Target, the bacterial copper resistance protein CopC: MNTSNLLLKICSVTLLSGLLSIGNVSATDKPAIQFAPGKTSATVTGEIMGMDRDIYPIVAKAGQTMRVVAKNRYKLVLFHIQLPGAEGKYLPKAGEEDDANAWEGKLPVDGKYLIIVGAMRGKDSKYSLQVDIK

Starting binder, an antibody Fv: VH: EVQLVQSGAEVKKPGSSVKVSCKASGGSVGNAIVSWVRQAPGQGLEWMGGIYSNFGIINYAQKFQGRVTITADESTSTAYMELSSLRSEDTAVYYCAREGKSFDEDDTVSWGQGTLVTVSS VL: NFMLTQPHSVSESPGKTVTISCTRSSGNIGSDFVYWYQQRPGSAPTTVIYRDTNRPSGVPDRFSGSIDSSSNSASLTISGLKTEDEADYYCQSFDDSTLTEVFGGGTKLTVL

Here is the predicted structure of the unmutated complex.
């Protein structure tokens, strides 16, 4: 996925279930999710245009519990969560075929996870994404 | 150019039910968000609920929860709203509105012409 | 839950510009799209702005929509006012905490 160059955006990310994969898929790297001092939660907002994706890095440690919730009109926005350093490997029930709009689980390894957000059917959608780590 | 045509005006007694239809031409009712909005005499627009039936998603305003049922039939390109246990304050014009979700159509919202439902004894 | 607050009425002369506000009471106006509807007396609503800023085919470009995060509001601006613009105007947005659509109370535009 990421050799630090954006030229790897094409065909490197399998689209969310319920999306048609046709031609190029553009990915937008977002700032890493960080919590305000003393907080264990953050909410970010965004907009998915067509078949594009938003990619949110988050650094976490093995044994922490992470919760991710995407909210949008009529549940058209989904995500999957890629393991650190493991292109094409995803957390259980947060993979390419799982249609997740909410996820909670214990993290298996230290590192930078990628929360990859896309829209079902490729329609423009606004969303909020809430992430909690305990 | 999706056109929405609603069923005709109805006069109903308190305690009965009404089912209003909304037929779309030029677009899908299943791959679209179809909303029902009412307007009592001299009042503003009030959302009742909406459906995205291709994914089985139905949302209702809390005020109407338990009295309203919204459905869609793709084979006839028709959405329905049924309101039960009618009261005089349910007298209103009932509108359907459609926002298409197909790649090949404009994302605008189309409105039906409205259906007057009068509830009186 | 949030509310969308609009002025009850606005008036302005033909040829002038009017702005109708739509203020969200809690949460962020940018959290979901804003829609604007025009309703002439005795008629069904029609859409003049969808998804914040877009005009449907056939809506004149003197209608524009905007979002202002600092005031937590959306605005419908109508320039070059014409007498046929006299109508009620409603904003709408989605509340993702209750999964409901929220309408503003409506604004009567009078063109003097």
């Amino acid at each position: 996925m990421n050799t630090s160059n954006l030229l790897l955006k094409i065909c490197s990310v399998t689209l969310l279930s319920g999306l048609l994969s046709i031609g190029n898929v553009s990915a937008t790297d977002k700032p890493a999710i960080q919590f305000a001092p003393g907080k264990t939660s953050a909410t970010v907002t965004g907009e998915i245009m067509g078949m594009d994706r938003d990619i949110y890095p988050i650094v976490a440690k093995a044994g922490q519990t992470m919760r991710v919730v995407a909210k949008n009109r009529y549940k058209l926005v989904l995500f999957h969560i890629q393991l650190p350093g493991a292109e094409g490997k995803y957390l259980p029930k947060a993979g390419e075929e799982d249609d997740a709009n909410a996820w909670e689980g214990k993290l298996p390894v230290d590192g930078k996870y990628l929360i990859i957000v896309g829209a079902m059917r490729g329609k423009d959608s606004k969303y909020s994404l809430q992430v909690d780590i305990k | 150019e999706v056109q929405l045509v609603q069923s005709g005006a109805e006069v109903k007694k308190p305690g009965s039910s009404v089912k209003v239809s909304c037929k779309a031409s030029g677009g899908s009712v299943g791959n679209a968000i179809v909303s029902w909005v009412r307007q009592a005499p001299g009042q503003g627009l009030e959302w009742m609920g909406g459906i995205y039936s291709n994914f089985g998603i139905i949302n209702y305003a809390q005020k109407f929860q338990g009295r309203v049922t919204i459905t869609a039939d793709e084979s006839t390109s028709t959405a329905y709203m049924e309101l039960s246990s009618l009261r005089s304050e349910d007298t209103a014009v009932y509108y359907c509105a459609r926002e298409g979700k197909s790649f090949d159509e404009d994302d605008t919202v189309s409105w039906g012409q409205g259906t007057l439902v009068t509830v009186s004894s | 839950n949030f509310m969308l607050t609009q002025p009850h009425s606005v008036s302005e002369s033909p040829g002038k510009t009017v702005t109708i506000s739509c203020t969200r009471s809690s949460g962020n106006i940018g959290s979901d799209f804003v829609y604007w509807y025009q309703q002439r007396p005795g008629s069904a609503p029609t859409t003049v702005i969808y998804r914040d800023t877009n005009r449907p085919s056939g809506v004149p470009d003197r209608f524009s929509g905007s979002i202002d995060s600092s005031s937590n509001s959306a605005s419908l601006t109508i320039s070059g006012l014409k007498t046929e613009d006299e109508a009620d105007y409603y904003c709408q947005s989605f509340d993702d905490s209750t999964l409901t659509e929220v309408f503003g109370g409506g604004t009567k535009l009078t063109v003097l």

The site on CopC combines strand residues Glu47, Lys71, Ser125, Lys126 and Ser128 with loop residues Met49, Asn72 to Leu76, Met120, Arg121, Lys123 and Asp124. Binder residues carry H: or L: for the heavy or light chain, numbered sequentially along each; unprefixed residues are the target's. All structures and binding outcomes here are computed, and none has been checked by experiment.

Step 1. The H:Phe55Leu variant is predicted to bind more tightly than the start. The starting design has no reliable placement on CopC, whereas this one docks with its CDR-H2 leucine against Met120. A smaller aliphatic side chain may fit the methionine better. This becomes the current lead.

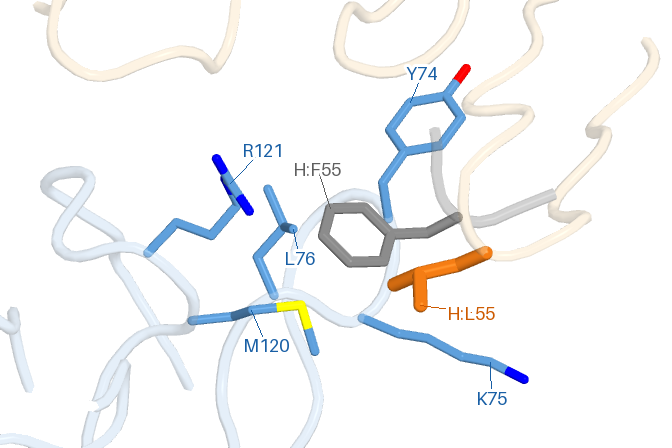
H:Phe55Leu near Leu76 and Met120, with the old side chain gray, the new one orange and target residues blue. Each close-up shows one of several predicted models, with close polar atoms joined by dashes; the text counts only contacts that most of the models share.

Step 2. According to the model, L:Glu101Trp likely diminishes binding greatly. The CDR-L3 glutamate forms a salt bridge with Arg73, and with tryptophan the binder has no dependable pose. Lost charge and added bulk could both contribute. The glutamate stays.

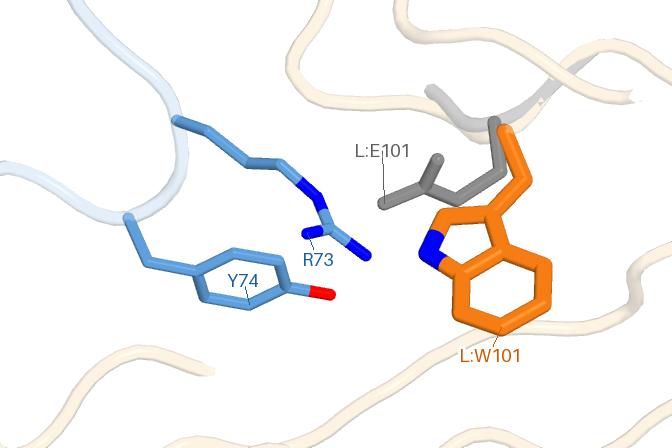
L:Glu101Trp beside Arg73 and Tyr74.

Step 3. H:Asp107Pro makes for a worse predicted binder. The CDR-H3 aspartate pairs with Lys123, while the variant cannot be placed with confidence. Proline removes the charge and may also distort the loop. The change is dropped.

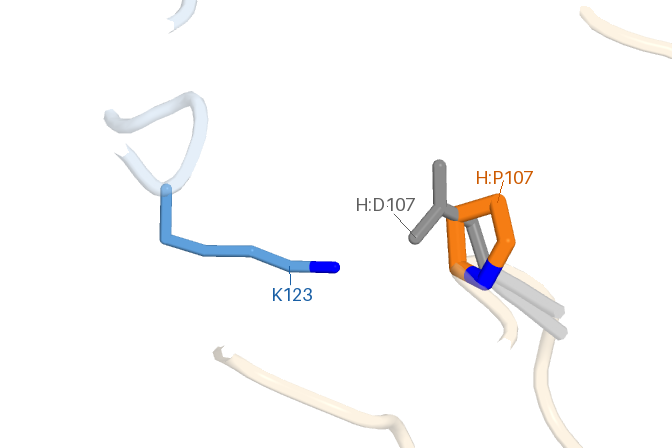
H:Asp107Pro beside Lys123.

Step 4. Changes: H:Leu55Tyr, H:Ile57Met and L:Phe33Glu. Predicted hold on the target: far looser. In the current lead, H:Leu55 meets Met120, H:Ile57 rests on Tyr74 and Lys75, and L:Phe33 in CDR-L1 covers Glu47 and Asp124 to Lys126. The variant has no settled pose. Glutamate near two target acids may be repelled, but the three effects cannot be separated. None is kept.

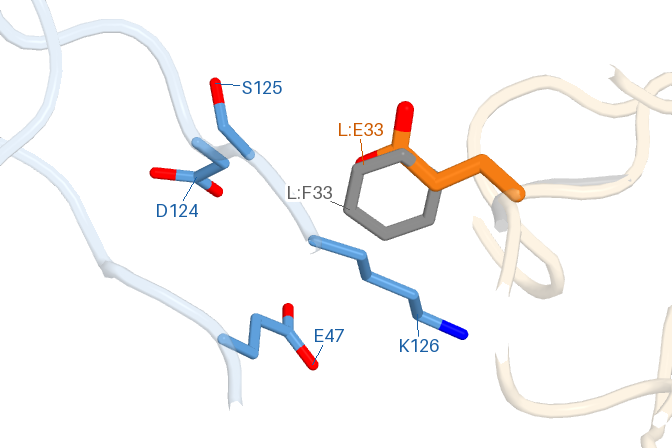
L:Phe33Glu among Glu47, Asp124, Ser125 and Lys126.

Step 5. The H:Lys101Leu variant is computed to bind more tightly than the current lead, and replaces it. The CDR-H3 lysine lies against Leu76 and Lys123 but brings its positive charge close to Arg73. Leucine keeps that packing and presumably relieves the repulsion. Nearby, H:Glu99 gains a salt bridge with Lys123.

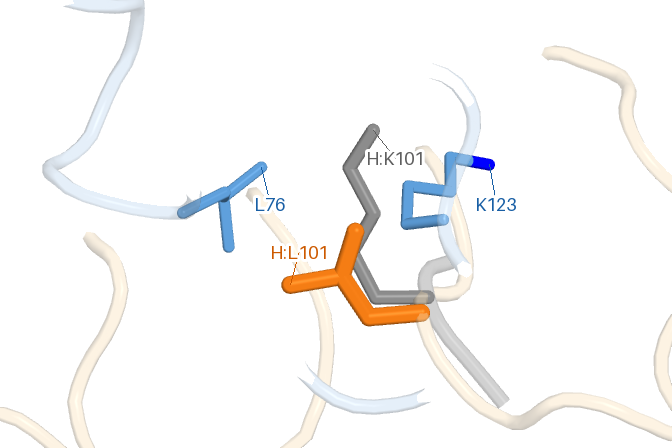
H:Lys101Leu beside Leu76 and Lys123.

Step 6. The model suggests that H:Ile33Met sharply weakens binding. The CDR-H1 isoleucine sits against Tyr74, and methionine leaves the docking uncertain. Both are hydrophobic, so the compact, branched shape may be what matters. Isoleucine stays.

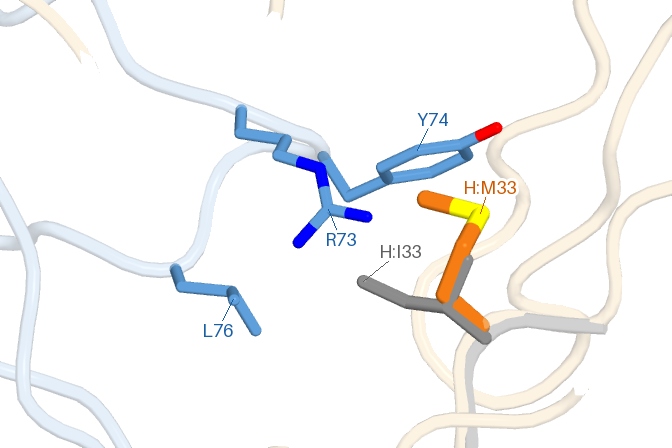
H:Ile33Met near Arg73, Tyr74 and Leu76.

Step 7. Together, H:Asn59Trp, H:Leu101Asp and L:Asp52Gln make for a much worse modelled binder. Beforehand, H:Asn59 grazes Tyr74, H:Leu101 contacts Leu76 and Lys123, and L:Asp52 in CDR-L2 forms a salt bridge with Lys126. Afterwards, no convincing complex emerges. Added bulk, lost hydrophobic packing or the missing charge pair could each be responsible. All three are discarded.

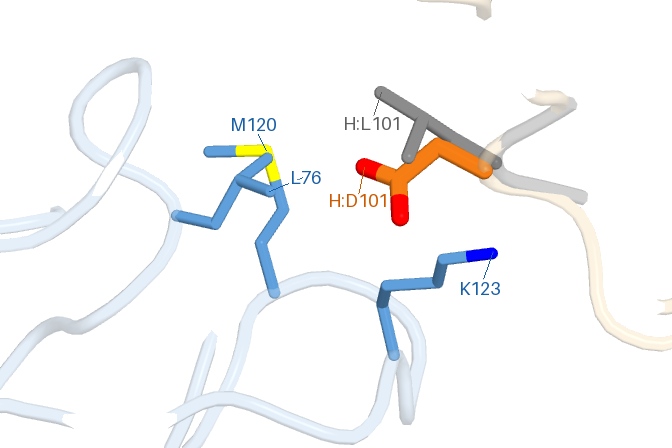
H:Leu101Asp near Leu76, Met120 and Lys123.

Step 8. Change: H:Ile33Gln. Expected hold: much looser. Isoleucine's contact with Tyr74 again gives way to an unresolved pose. Two longer, flexible replacements, one nonpolar and one polar, now fare alike, supporting a preference for isoleucine's shape. The current lead stands.

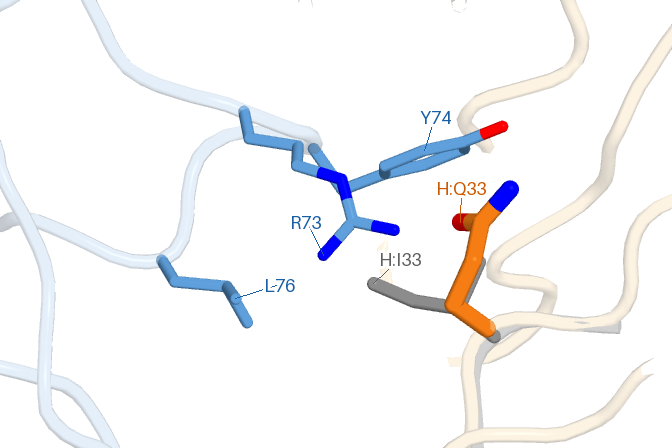
H:Ile33Gln near Arg73, Tyr74 and Leu76.

Step 9. The variant with H:Phe103Glu, L:Phe33Tyr and L:Leu99Asp is predicted to bind far more tightly. L:Tyr33 preserves the ring's packing on Glu47 and Asp124 to Lys126 and adds a hydrogen bond to Glu47. H:Phe103 only brushes Met51 and Arg121, and its replacement only Arg121. Neither residue at L:99 makes a lasting target contact. The hydrogen bond is the most visible gain, though the new acids may also suit this basic site, and no change can be credited alone. All three enter the current lead.

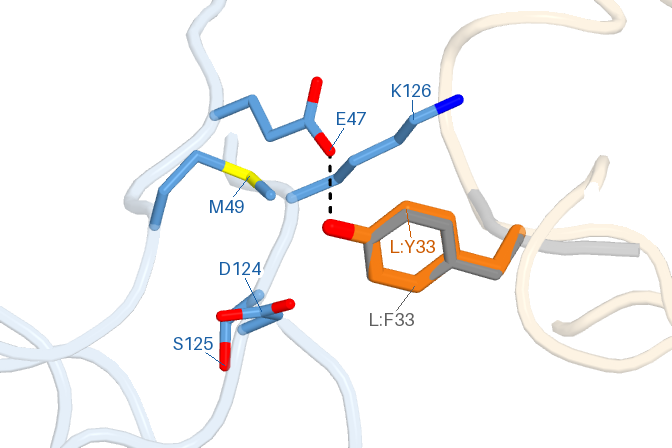
L:Phe33Tyr among Glu47, Met49 and Asp124 to Lys126.

Step 10. By the model's account, H:Tyr52Ile, H:Leu101Gly and H:Asp107Ala likely reduce binding severely. Isoleucine still meets Tyr74 and Leu76, as the tyrosine does, but glycine loses Leu76 and scarcely reaches Lys123, and alanine gives up the salt bridge to that lysine. Lys123 also loses its bonds to H:Glu99 and the H:Gly100 backbone, and H:Ile57 leaves Lys75. A new backbone hydrogen bond from H:Asn31 to Lys123 and a salt bridge from L:Asp99 to Lys75 apparently cannot compensate. The set is dropped.

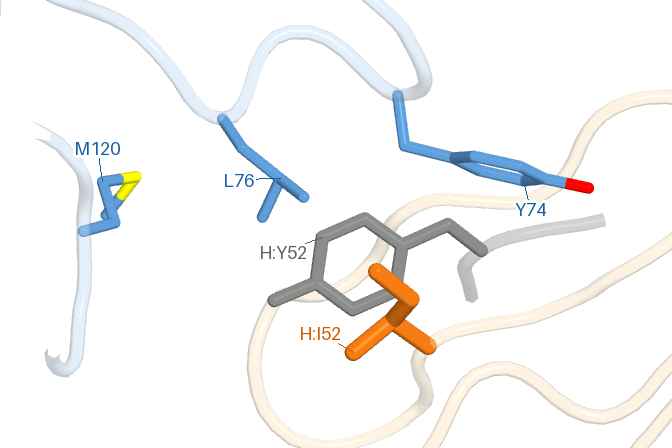
H:Tyr52Ile near Tyr74, Leu76 and Met120.

Step 11. L:Phe94Tyr makes for an essentially unchanged binder in the prediction. Either ring at this CDR-L3 position lies against Arg73, and the hydroxyl finds no target partner. H:Glu99 adds packing on Lys123 without evident benefit. Phenylalanine stays.

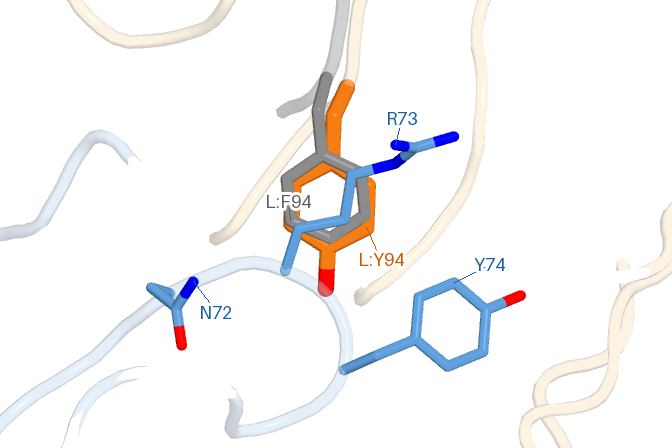
L:Phe94Tyr beside Asn72, Arg73 and Tyr74.

Step 12. Changes: H:Leu55Asp, H:Asn59Phe and L:Asp32Gln. Computed hold: far looser. The binder adopts a different pose. H:55 trades packing on Met120 for a glancing contact with Lys71, and H:59 loses Tyr74, which the asparagine packs against in the current lead. L:32 goes from skimming Lys126 to hydrogen bonding with the Asp124 backbone. Lost CDR-H2 packing may explain the shift, though no change is tested alone. None carries forward.

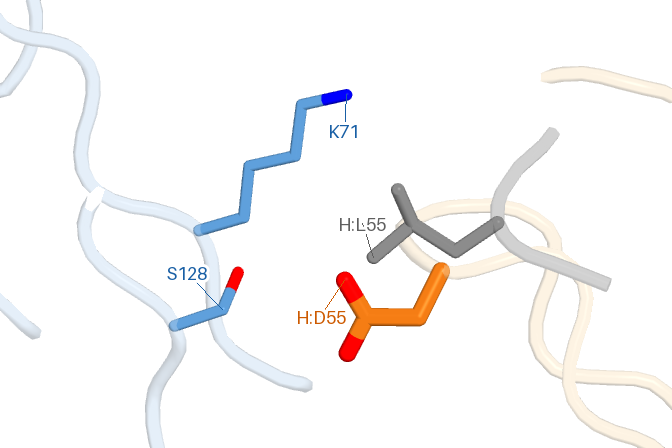
H:Leu55Asp with Lys71 and Ser128.

Step 13. The L:Arg51Leu variant is expected to bind about as tightly as the current lead. The CDR-L2 arginine packs and forms a salt bridge with Asp124, but also sits near the positive Lys123. Leucine hardly reaches Asp124, while H:Glu99 gains packing on Lys123. Lost attraction and relieved repulsion may cancel. Arginine is retained.

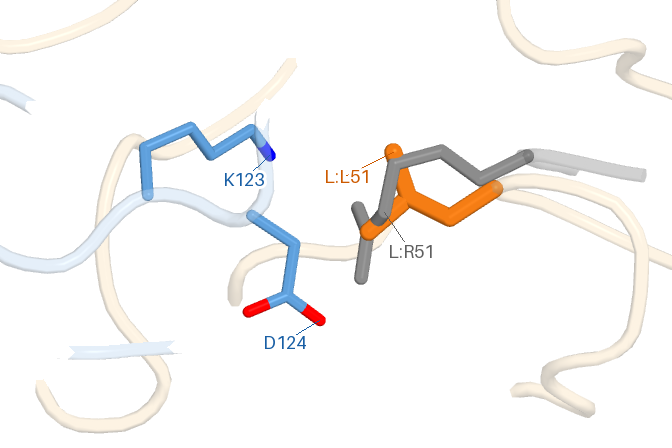
L:Arg51Leu beside Lys123 and Asp124.

Step 14. The model indicates that L:Phe94Asp likely weakens binding a great deal. Aspartate keeps contact with Arg73 and adds a salt bridge, while L:Asp96 and L:Glu101 gain contacts with the same arginine. However, Arg73 loses its salt bridge to H:Glu99 and its hydrogen bond to L:Tyr35, and H:Asn59 leaves Tyr74. The new charge pair seems to disrupt a more valuable network. The change is set aside.

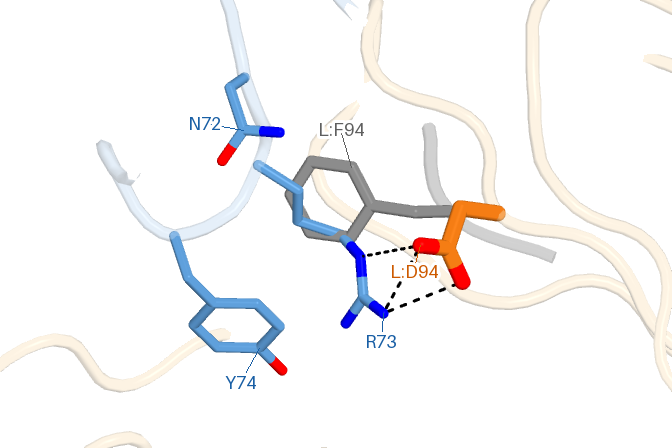
L:Phe94Asp beside Asn72, Arg73 and Tyr74.

Step 15. L:Tyr33Thr makes for a far worse predicted binder. Tyrosine's broad packing and its hydrogen bond to Glu47 shrink to a faint touch on Lys126, and H:Asp107 ends up near the like-charged Asp124. Threonine has a hydroxyl but probably lacks the reach and surface of the ring. Tyrosine stays.

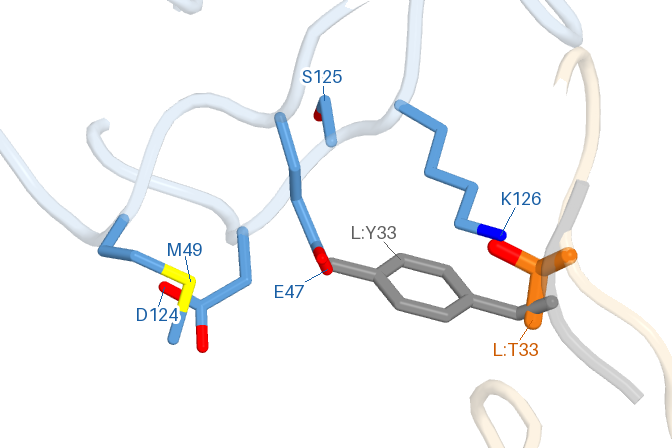
L:Tyr33Thr among Glu47, Met49 and Asp124 to Lys126.

Step 16. Change: L:Phe94Gln. Modelled hold: looser. Glutamine still lies against Arg73, while H:Ile33 gains contact with Arg73 and L:Asp96 with Asn72, so the contacts do not explain the decline. The variants at L:94 together suggest that an aromatic face suits the arginine best. The change is not kept.

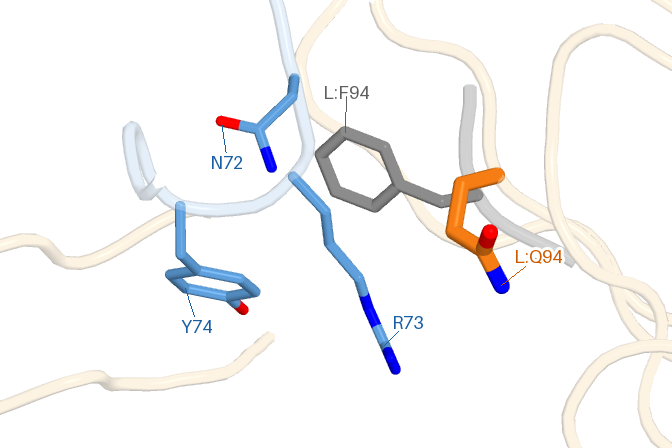
L:Phe94Gln beside Asn72, Arg73 and Tyr74.

The best design overall is the lead from step 9: VH: EVQLVQSGAEVKKPGSSVKVSCKASGGSVGNAIVSWVRQAPGQGLEWMGGIYSNLGIINYAQKFQGRVTITADESTSTAYMELSSLRSEDTAVYYCAREGLSEDEDDTVSWGQGTLVTVSS VL: NFMLTQPHSVSESPGKTVTISCTRSSGNIGSDYVYWYQQRPGSAPTTVIYRDTNRPSGVPDRFSGSIDSSSNSASLTISGLKTEDEADYYCQSFDDSTDTEVFGGGTKLTVL

It carries H:Phe55Leu, H:Lys101Leu, H:Phe103Glu, L:Phe33Tyr and L:Leu99Asp. Its interface is modelled with confidence, and its predicted binding is far better than that of the start.

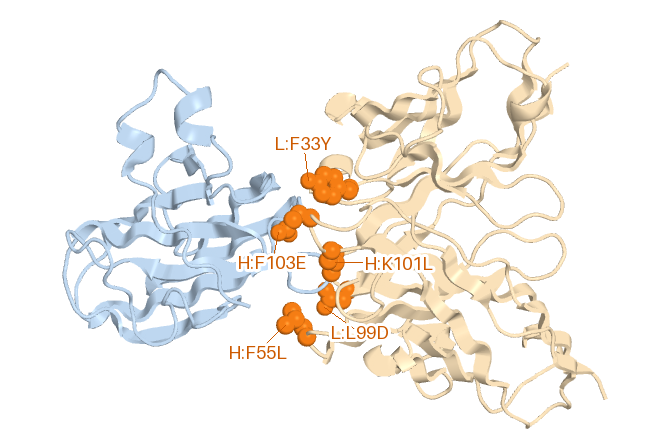
The final complex, with CopC pale blue, the binder pale orange and side chains that differ from the start as orange spheres.

Against CopC, the predictions favor acids placed to meet its basic residues: H:Glu99 and L:Glu101 at Arg73, H:Glu99 and H:Asp107 at Lys123, and L:Asp52 at Lys126. Around Tyr74, Leu76 and Met120, they favor well-fitted hydrophobic side chains, with isoleucine at H:33 and leucine at H:55 and H:101. H:Tyr52 and H:Ile57 extend that patch, although, like L:Asp52 and H:Glu99, they are never varied alone. The light chain does best with two rings, tyrosine at L:33 reaching Glu47 and phenylalanine or tyrosine at L:94 against Arg73, while L:51 tolerates leucine in place of arginine.

The predictions disfavor a positive charge at H:101, long flexible side chains at H:33, the loss of either light-chain ring and the removal of paired acids. Even on this basic surface, an added acid is best avoided where it would displace Arg73's existing partners.